# Point mutations in a minibinder against an IstB-like ATP-binding protein

The target was an IstB-like ATP-binding protein domain-containing protein from Erysipelotrichales.

Target sequence, possibly a single domain of the protein: MEANEMKALSICERYAATFDSNDKYGLLLHCAADSTAECVSTITKVVSHLGSSIVQADSLTICKNLQMPSGKSSREYKRLLSCDLLIIERLDALLDSSSDVYMVEHIYAVIDGRYKSGKPMVVTIDHDPMSLRDALQEQQQRILDRILERCYPIA

Starting minibinder sequence: MSREEARRILEALESGESVVLEVMGRRYVLRASEEAVRALREALEDPRARIYNPPGVINVWVGSRVLNIELERLN

Folding the sequences together gives this model.
């Protein structure tokens, strides 16, 4: 593996080993697919072993689960907002398809809630974050900015 | 982080001063270093550069490249 990929895994190992949901920044992973999967697996394994609750899901799955109307939607919001660590995979897949305001509205509320509470998020994207940002409309740019304001970027 | 705030931080660092930043109720110190000064200058010279301050780090994005400036936690 390349030196950058070894560095990313090392950062993720340190992050997970020192995890504290009340005092931890998030991560933004935009590594090669194999490296990203390895980093997420390491974080999940170590953080869970320390006793923290984790919710891990693909961004499109989160939006599907939060679609109106239902009491299920309310329970899912609570779960996503209250877990110790939220892992959102492939956020850019949602944002790339996000001309549909109703699809992004719900995940935006989750991200905003964690942004305001300071509870950590680990987010994965396949694209370079600044190139992604430049292609987004203002609402989606604000979503990405909130992530960038809480998450340490790892390439 | 606003460009105005970044300017004030850069000026302090160029004077040899440390800067205290607060993020989410936590205090961090940024000490003067050549790396920090260079990163902030580059950000302020490029109007497309973006500056973010997650807890414990300042990230300066210039195009697809990020320059990370690590902070020291005070409390």
């Amino acid at each position: 593996m390349e030196a950058n990929e070894m560095k990313a895994l090392s950062i993720c190992e340190r992050y997970a080993a020192t995890f504290d949901s009340n005092d931890k920044y998030g991560l933004l992973l935009h590594c090669a697919a194999d490296s990203t999967a390895e980093c997420v697996s390491t974080i999940t394994k170590v953080v869970s072993h320390l006793g923290s609750s984790i919710v891990q899901a693909d961004s499109l799955t989160i939006c599907k689960n939060l679609q109106m109307p239902s009491g299920k939607s309310s329970r899912e919001y609570k779960r996503l907002l209250s877990c110790d660590l939220l892992i959102i995979e492939r956020l850019d897949a949602l944002l790339d398809s996000s001309s549909d305001v109703y699809m992004v509205e719900h995940i935006y509320a989750v991200i905003d809630g964690r942004y305001k509470s300071g509870k950590p998020m680990v987010v994965t994207i396949d694209h370079d974050p600044m190139s992604l940002r430049d292609a987004l409309q203002e609402q989606q740019q604000r979503i990405l900015d909130r992530i960038l304001e809480r998450c340490y970027p790892i390439a | 982080m606003s460009r105005e705030e970044a300017r004030r931080i850069l000026e302090a660092l160029e004077s040899g001063e440390s800067v205290v930043l607060e993020v989410m109720g936590r205090r961090y110190v940024l000490r003067a270093s050549e790396e920090a000064v260079r990163a902030l200058r580059e950000a302020l010279e490029d109007p497309r550069a973006r500056i973010y301050n997650p807890p414990g780090v300042i990230n300066v994005w210039v195009g697809s490249r990020v320059l990370n400036i690590e902070l020291e936690r005070l409390n």

None of these binders was made or assayed, and all structures and effects on binding are predictions.

1. The binder mutant G63->V was expected to be a much weaker binder than the starting sequence, which remained the working design. G63 lay in a loop and only grazed the target's M130, and with valine there no reliable complex could be modelled. So small a contact does not explain the result, although the loop may need a backbone conformation that glycine adopts more easily than valine.

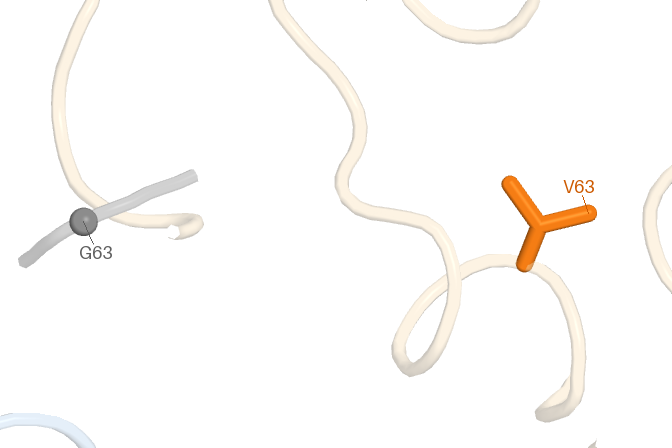
G63->V overlaid on the earlier pose, with the old residue in gray and the new in orange; target residues, blue in these close-ups, are too distant to appear here. Here and below, any dashes link polar atoms that lie close in one sampled model; the text counts only contacts that most of the models share.

2. With N59->D, predicted binding fell sharply. N59, on the binder's fourth strand, had rested against the target's P153, whereas the mutant had no dependable placement. Aspartate is almost the same size as asparagine, so the likely cost was the added negative charge or the loss of the amide as a hydrogen bond donor.

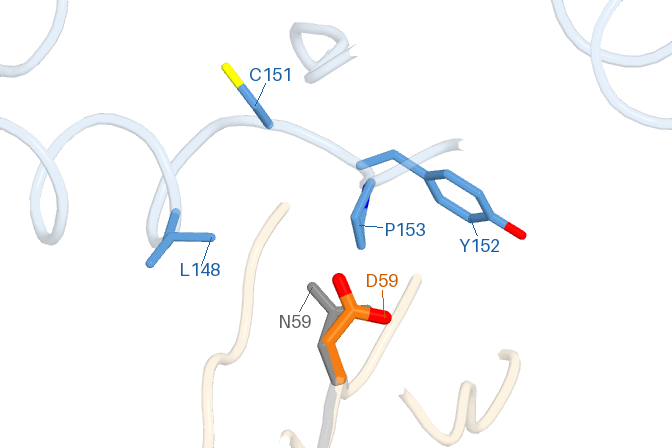
N59->D overlaid on the earlier pose, with target residues L148, C151, Y152 and P153.

3. Y52->T was also expected to bind far more weakly. From the binder's third strand, Y52 lay against the target's M130, D145, L148 and E149 and donated a hydrogen bond to D145. The mutant could not be positioned with any certainty. Threonine keeps a hydroxyl, but is probably too short to reach D145 or cover the same surface.

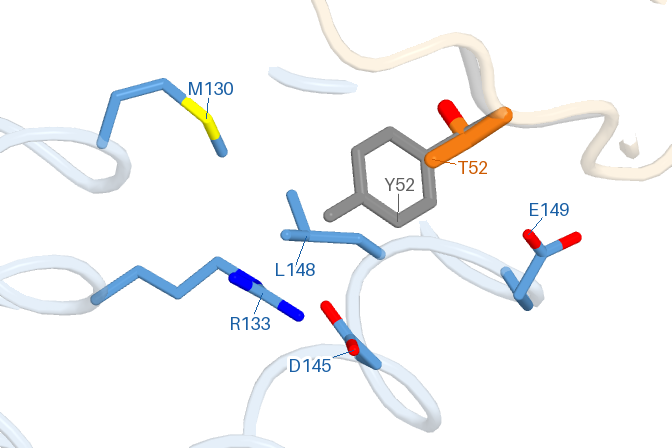
Y52->T overlaid on the earlier pose, with target residues M130, R133, D145, L148 and E149.

4. A much weaker binder was predicted for Y52->H, and again no trustworthy complex emerged. Histidine offers both an aromatic ring and hydrogen bonding groups, but the ring is smaller and its polar atoms lie closer to the backbone. It presumably could not reproduce tyrosine's combination of packing and reach to the target's D145.

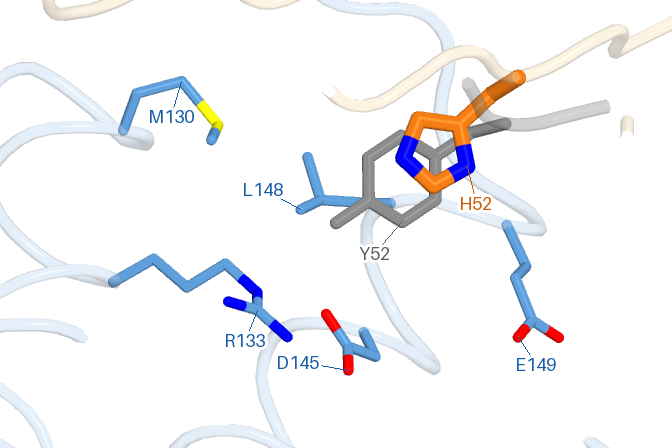
Y52->H with target residues M130, R133, D145, L148 and E149.

5. The mutation Y52->L was expected to weaken binding severely, and it left the binder's placement unresolved. Leucine might seem a reasonable partner for the target's M130 and L148, but it has neither a flat ring nor a donor for D145. Hydrophobic character alone appeared to be insufficient.

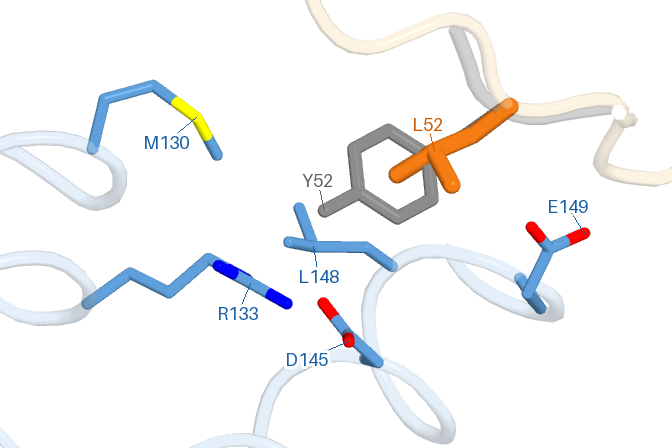
Y52->L overlaid on the earlier pose, with target residues M130, R133, D145, L148 and E149.

6. N53->S was expected to be a stronger binder and became the working design. In this binder loop, asparagine had made only marginal contact with the target's E149, while serine formed hydrogen bonds to it through both backbone and side chain. The smaller residue may have let the loop settle closer to the glutamate. The binder's P54 also came to rest on E149, and its S64 gained a hydrogen bond to the target's D128. In exchange, the binder lost the packing of P55 on the target's R150 and the hydrogen bond from E70 to the target's Y152.

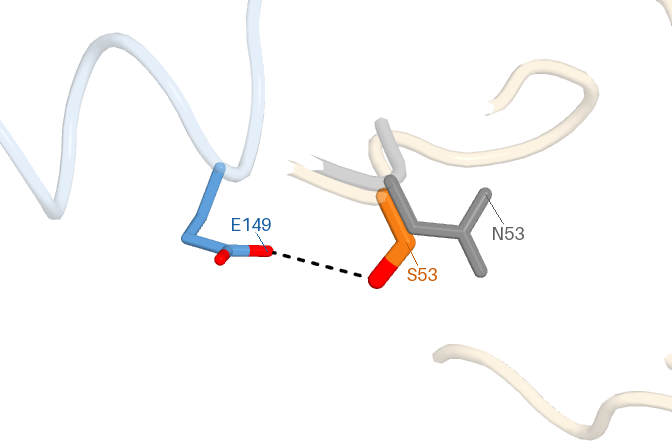
N53->S with target residue E149.

7. For M24->D, the prediction was a far weaker binder than the working design. The binder's M24, in a loop, had packed against the target's R150, and aspartate replaced this contact with a salt bridge. The binder's E70 regained its hydrogen bond to the target's Y152, while P54 lost its contact with the target's E149. An ion pair must repay the cost of stripping water from two charges, and here it was apparently a poor substitute for methionine's packing.

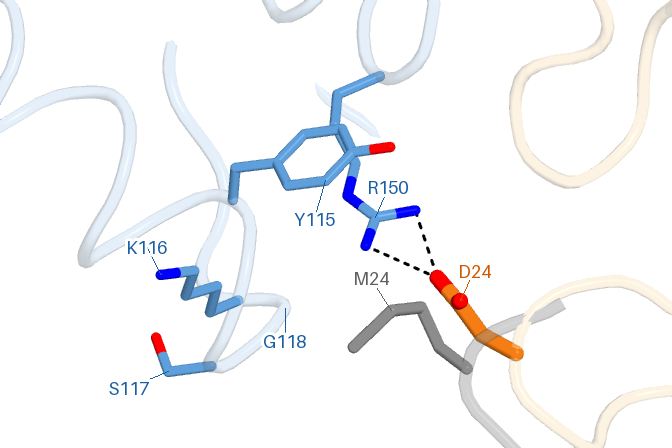
M24->D with target residues Y115, K116, S117, G118 and R150.

8. E70->W brought a large drop in expected binding, with no credible pose. E70, on the binder's fifth strand, had been only lightly in touch with the target's Y152, so the lost contact accounts for little. The bulky indole may not have fitted, or the glutamate's charge may have mattered in some less direct way.

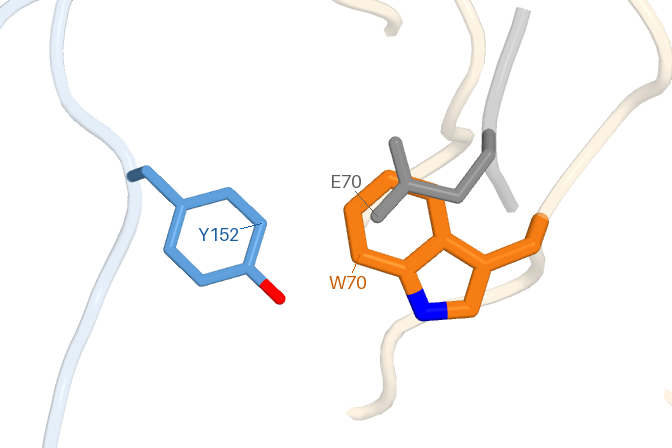
E70->W overlaid on the earlier pose, with target residue Y152.

9. The R26->N mutant was expected to be a considerably weaker binder. R26, on the binder's second strand, had packed against the target's D23, formed a salt bridge with it and donated a hydrogen bond to the backbone of the target's N22. The mutant adopted a different pose, in which N26 merely brushed the target's T18. This suggested that arginine's length and positive charge helped to hold the binder in place.

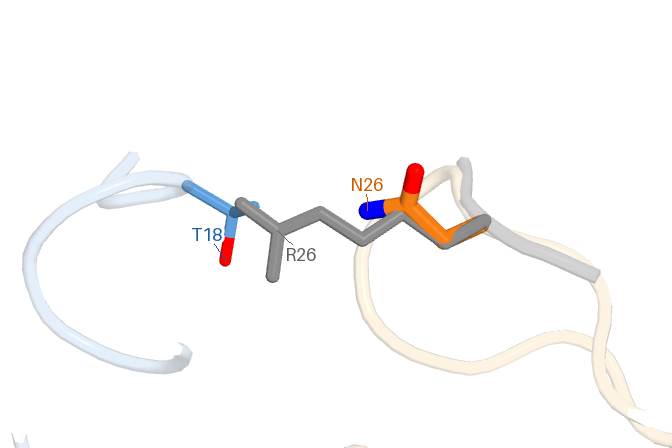
R26->N with target residue T18, the old binder being overlaid on the new pose.

10. Predicted binding was much poorer with W61->R. The tryptophan, on the binder's fourth strand, had covered the target's P129, M130 and P153, and the arginine mutant gave no well-defined complex. These three target side chains are nonpolar, and a flexible, charged residue was probably ill suited to a patch that had held a broad aromatic ring.

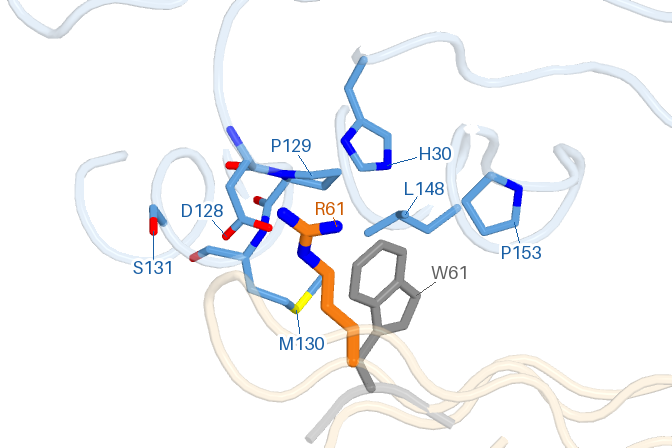
W61->R overlaid on the earlier pose, with target residues including P129, M130, L148 and P153.

11. V57->M was predicted to bind more strongly and was carried forward alongside S53. From the binder's fourth strand, valine had packed only on the target's Y152, whereas methionine reached both Y152 and the target's Y25. Its longer, flexible side chain and polarizable sulfur suit aromatic neighbors, which plausibly explains the gain. The binder's P55 recovered its contact with the target's R150, although P54 lost its own with E149.

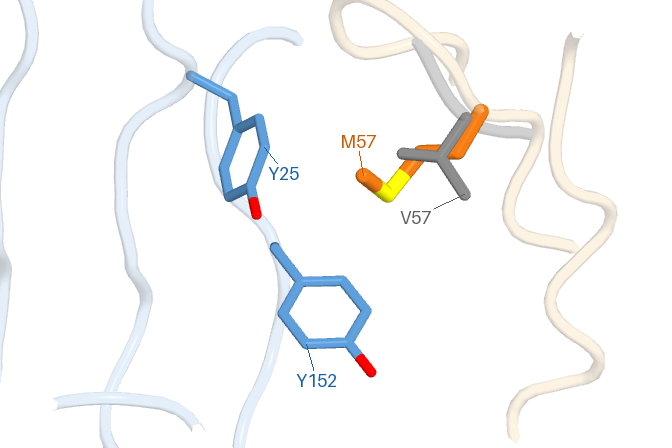
V57->M with target residues Y25 and Y152.

12. N68->E was expected to be a far weaker binder, and its position on the target could not be established. N68, on the binder's fifth strand, had scarcely met the target's Y152, so the old contact offers little explanation. One possibility is that a negative charge was unwelcome beside this aromatic surface.

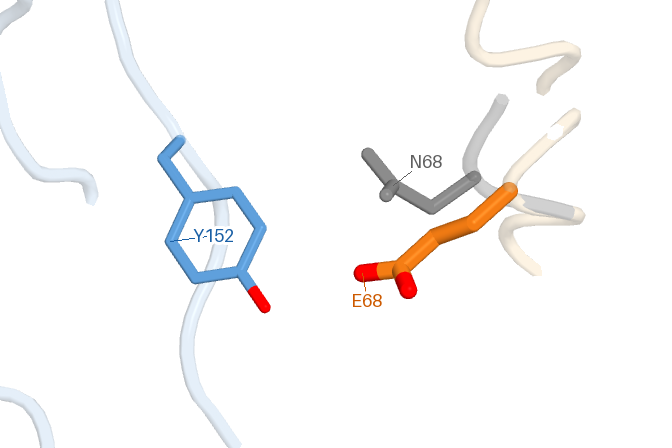
N68->E overlaid on the earlier pose, with target residue Y152.

13. With W61->Y the design was expected to be a stronger binder, and the mutation joined S53 and M57 in the working design. Tryptophan had by then been packing on the target's P129, M130, L148 and P153, and tyrosine kept all but P129. The binder's P54 moved its contact from the target's C151 to E149, and S64 lost its hydrogen bond to the target's D128. These contacts do not readily explain the gain. Taken with the arginine mutant, the result suggested that the patch favored an aromatic ring, with the smaller one perhaps fitting more comfortably.

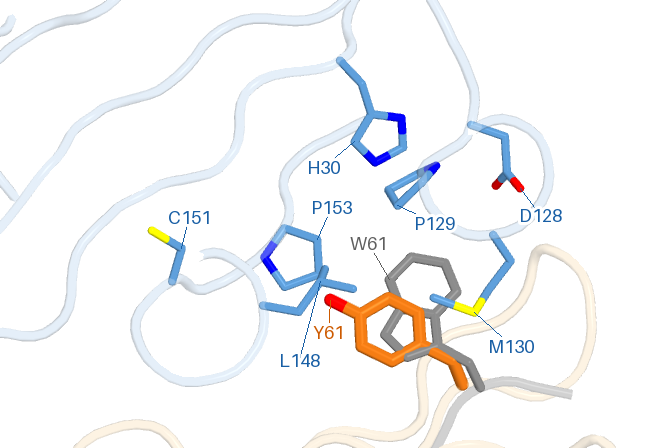
W61->Y with target residues including P129, M130, L148 and P153.

14. The mutation Y52->F was predicted to weaken binding greatly. Y52 had been packing on the target's D145, L148 and E149 while hydrogen bonding to D145, and the phenylalanine mutant yielded no convincing complex. Because only the hydroxyl was removed, this was the clearest indication that the bond to D145 mattered. It agreed with the threonine, histidine and leucine mutants, none of which could put a donor in the same place.

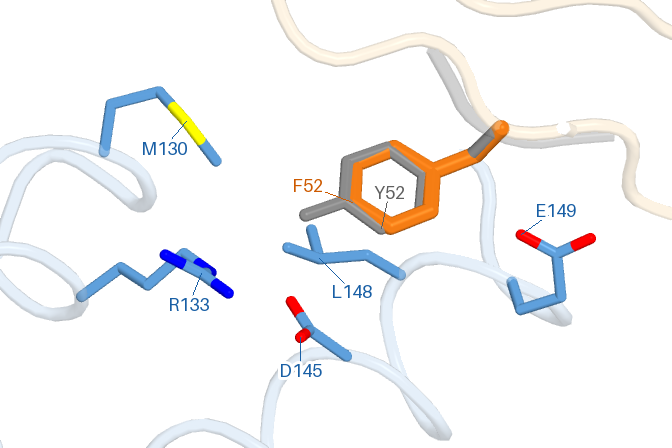
Y52->F overlaid on the earlier pose, with target residues M130, R133, D145, L148 and E149.

15. A much weaker binder was expected from R50->Q. On the binder's third strand, R50 had packed against the target's M130 and R133, despite the like charge of R133. Glutamine removed that potential repulsion, yet no reliable pose was found. The packing of the long side chain, or its attraction to the target's nearby D145, may have outweighed the repulsion.

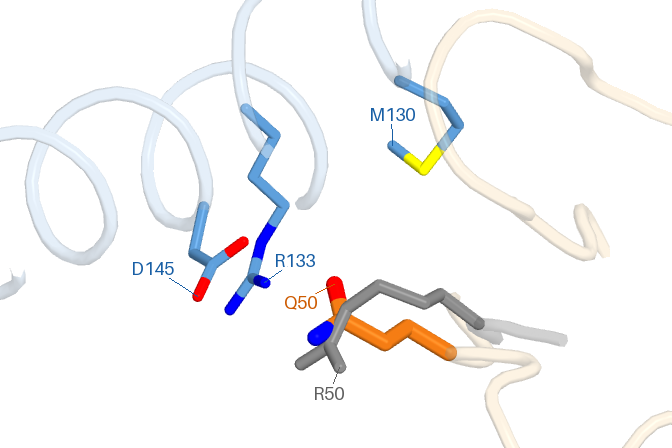
R50->Q overlaid on the earlier pose, with target residues M130, R133 and D145.

16. N68->V was expected to be a stronger binder and was kept. In the working design N68 had come to pack on the target's Y152, and valine extended this contact to P153. Valine is nonpolar and favors strands, so it probably suited both the target surface and the binder's sheet, in contrast to glutamate. The binder also gained a salt bridge from R50 to the target's D145 and a hydrogen bond from N59 to the backbone of the target's C151.

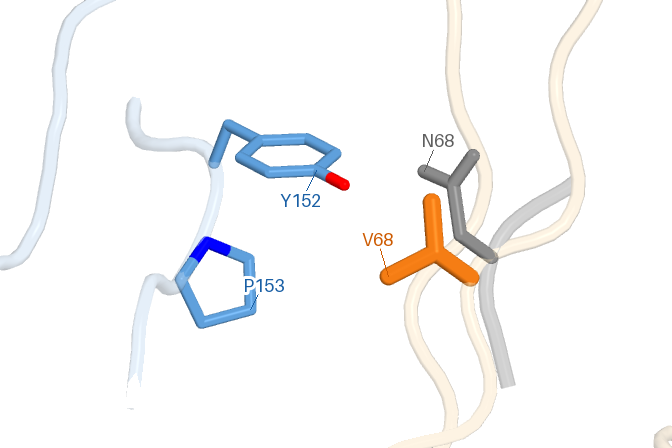
N68->V with target residues Y152 and P153.

The best design overall carried N53->S + V57->M + W61->Y + N68->V. It was expected to be a much stronger binder than the starting design, and its interface was modelled with confidence.

Final sequence: MSREEARRILEALESGESVVLEVMGRRYVLRASEEAVRALREALEDPRARIYSPPGMINVYVGSRVLVIELERLN

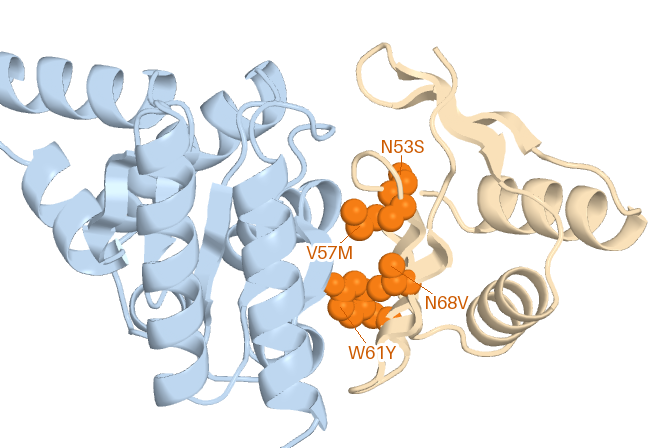
The final complex, with the target in pale blue, the binder in pale orange and the side chains that differ from the start as orange spheres.

The predictions favored a binder that meets the target's helical D145, L148 and E149 with precisely placed polar groups. Binder position 52 called for tyrosine, whose ring packs on these residues while its hydroxyl bonds to D145. Serine at 53 engaged E149, and arginine at 50 lay along M130 and R133 and paired with D145 in the final model. Toward the target's D23 loop, arginine was preferred to asparagine at binder position 26. The binder's Y28 and R73 also contacted D23, but were never varied.

Elsewhere the predictions largely favored nonpolar packing. The preferred binder residues were tyrosine at 61 over the target's P129, M130, L148 and P153, methionine at 57 against its Y25 and Y152, valine at 68 against its Y152 and P153, and methionine at 24 against its G118 and R150. Asparagine at 59 supplied a neutral amide for the backbone of the target's C151. The changes to avoid, on these predictions, were acidic residues at binder positions 24, 59 and 68, arginine at 61, shorter neutral side chains at 26 and 50, added bulk at 63 and 70, and any of the tested replacements for Y52.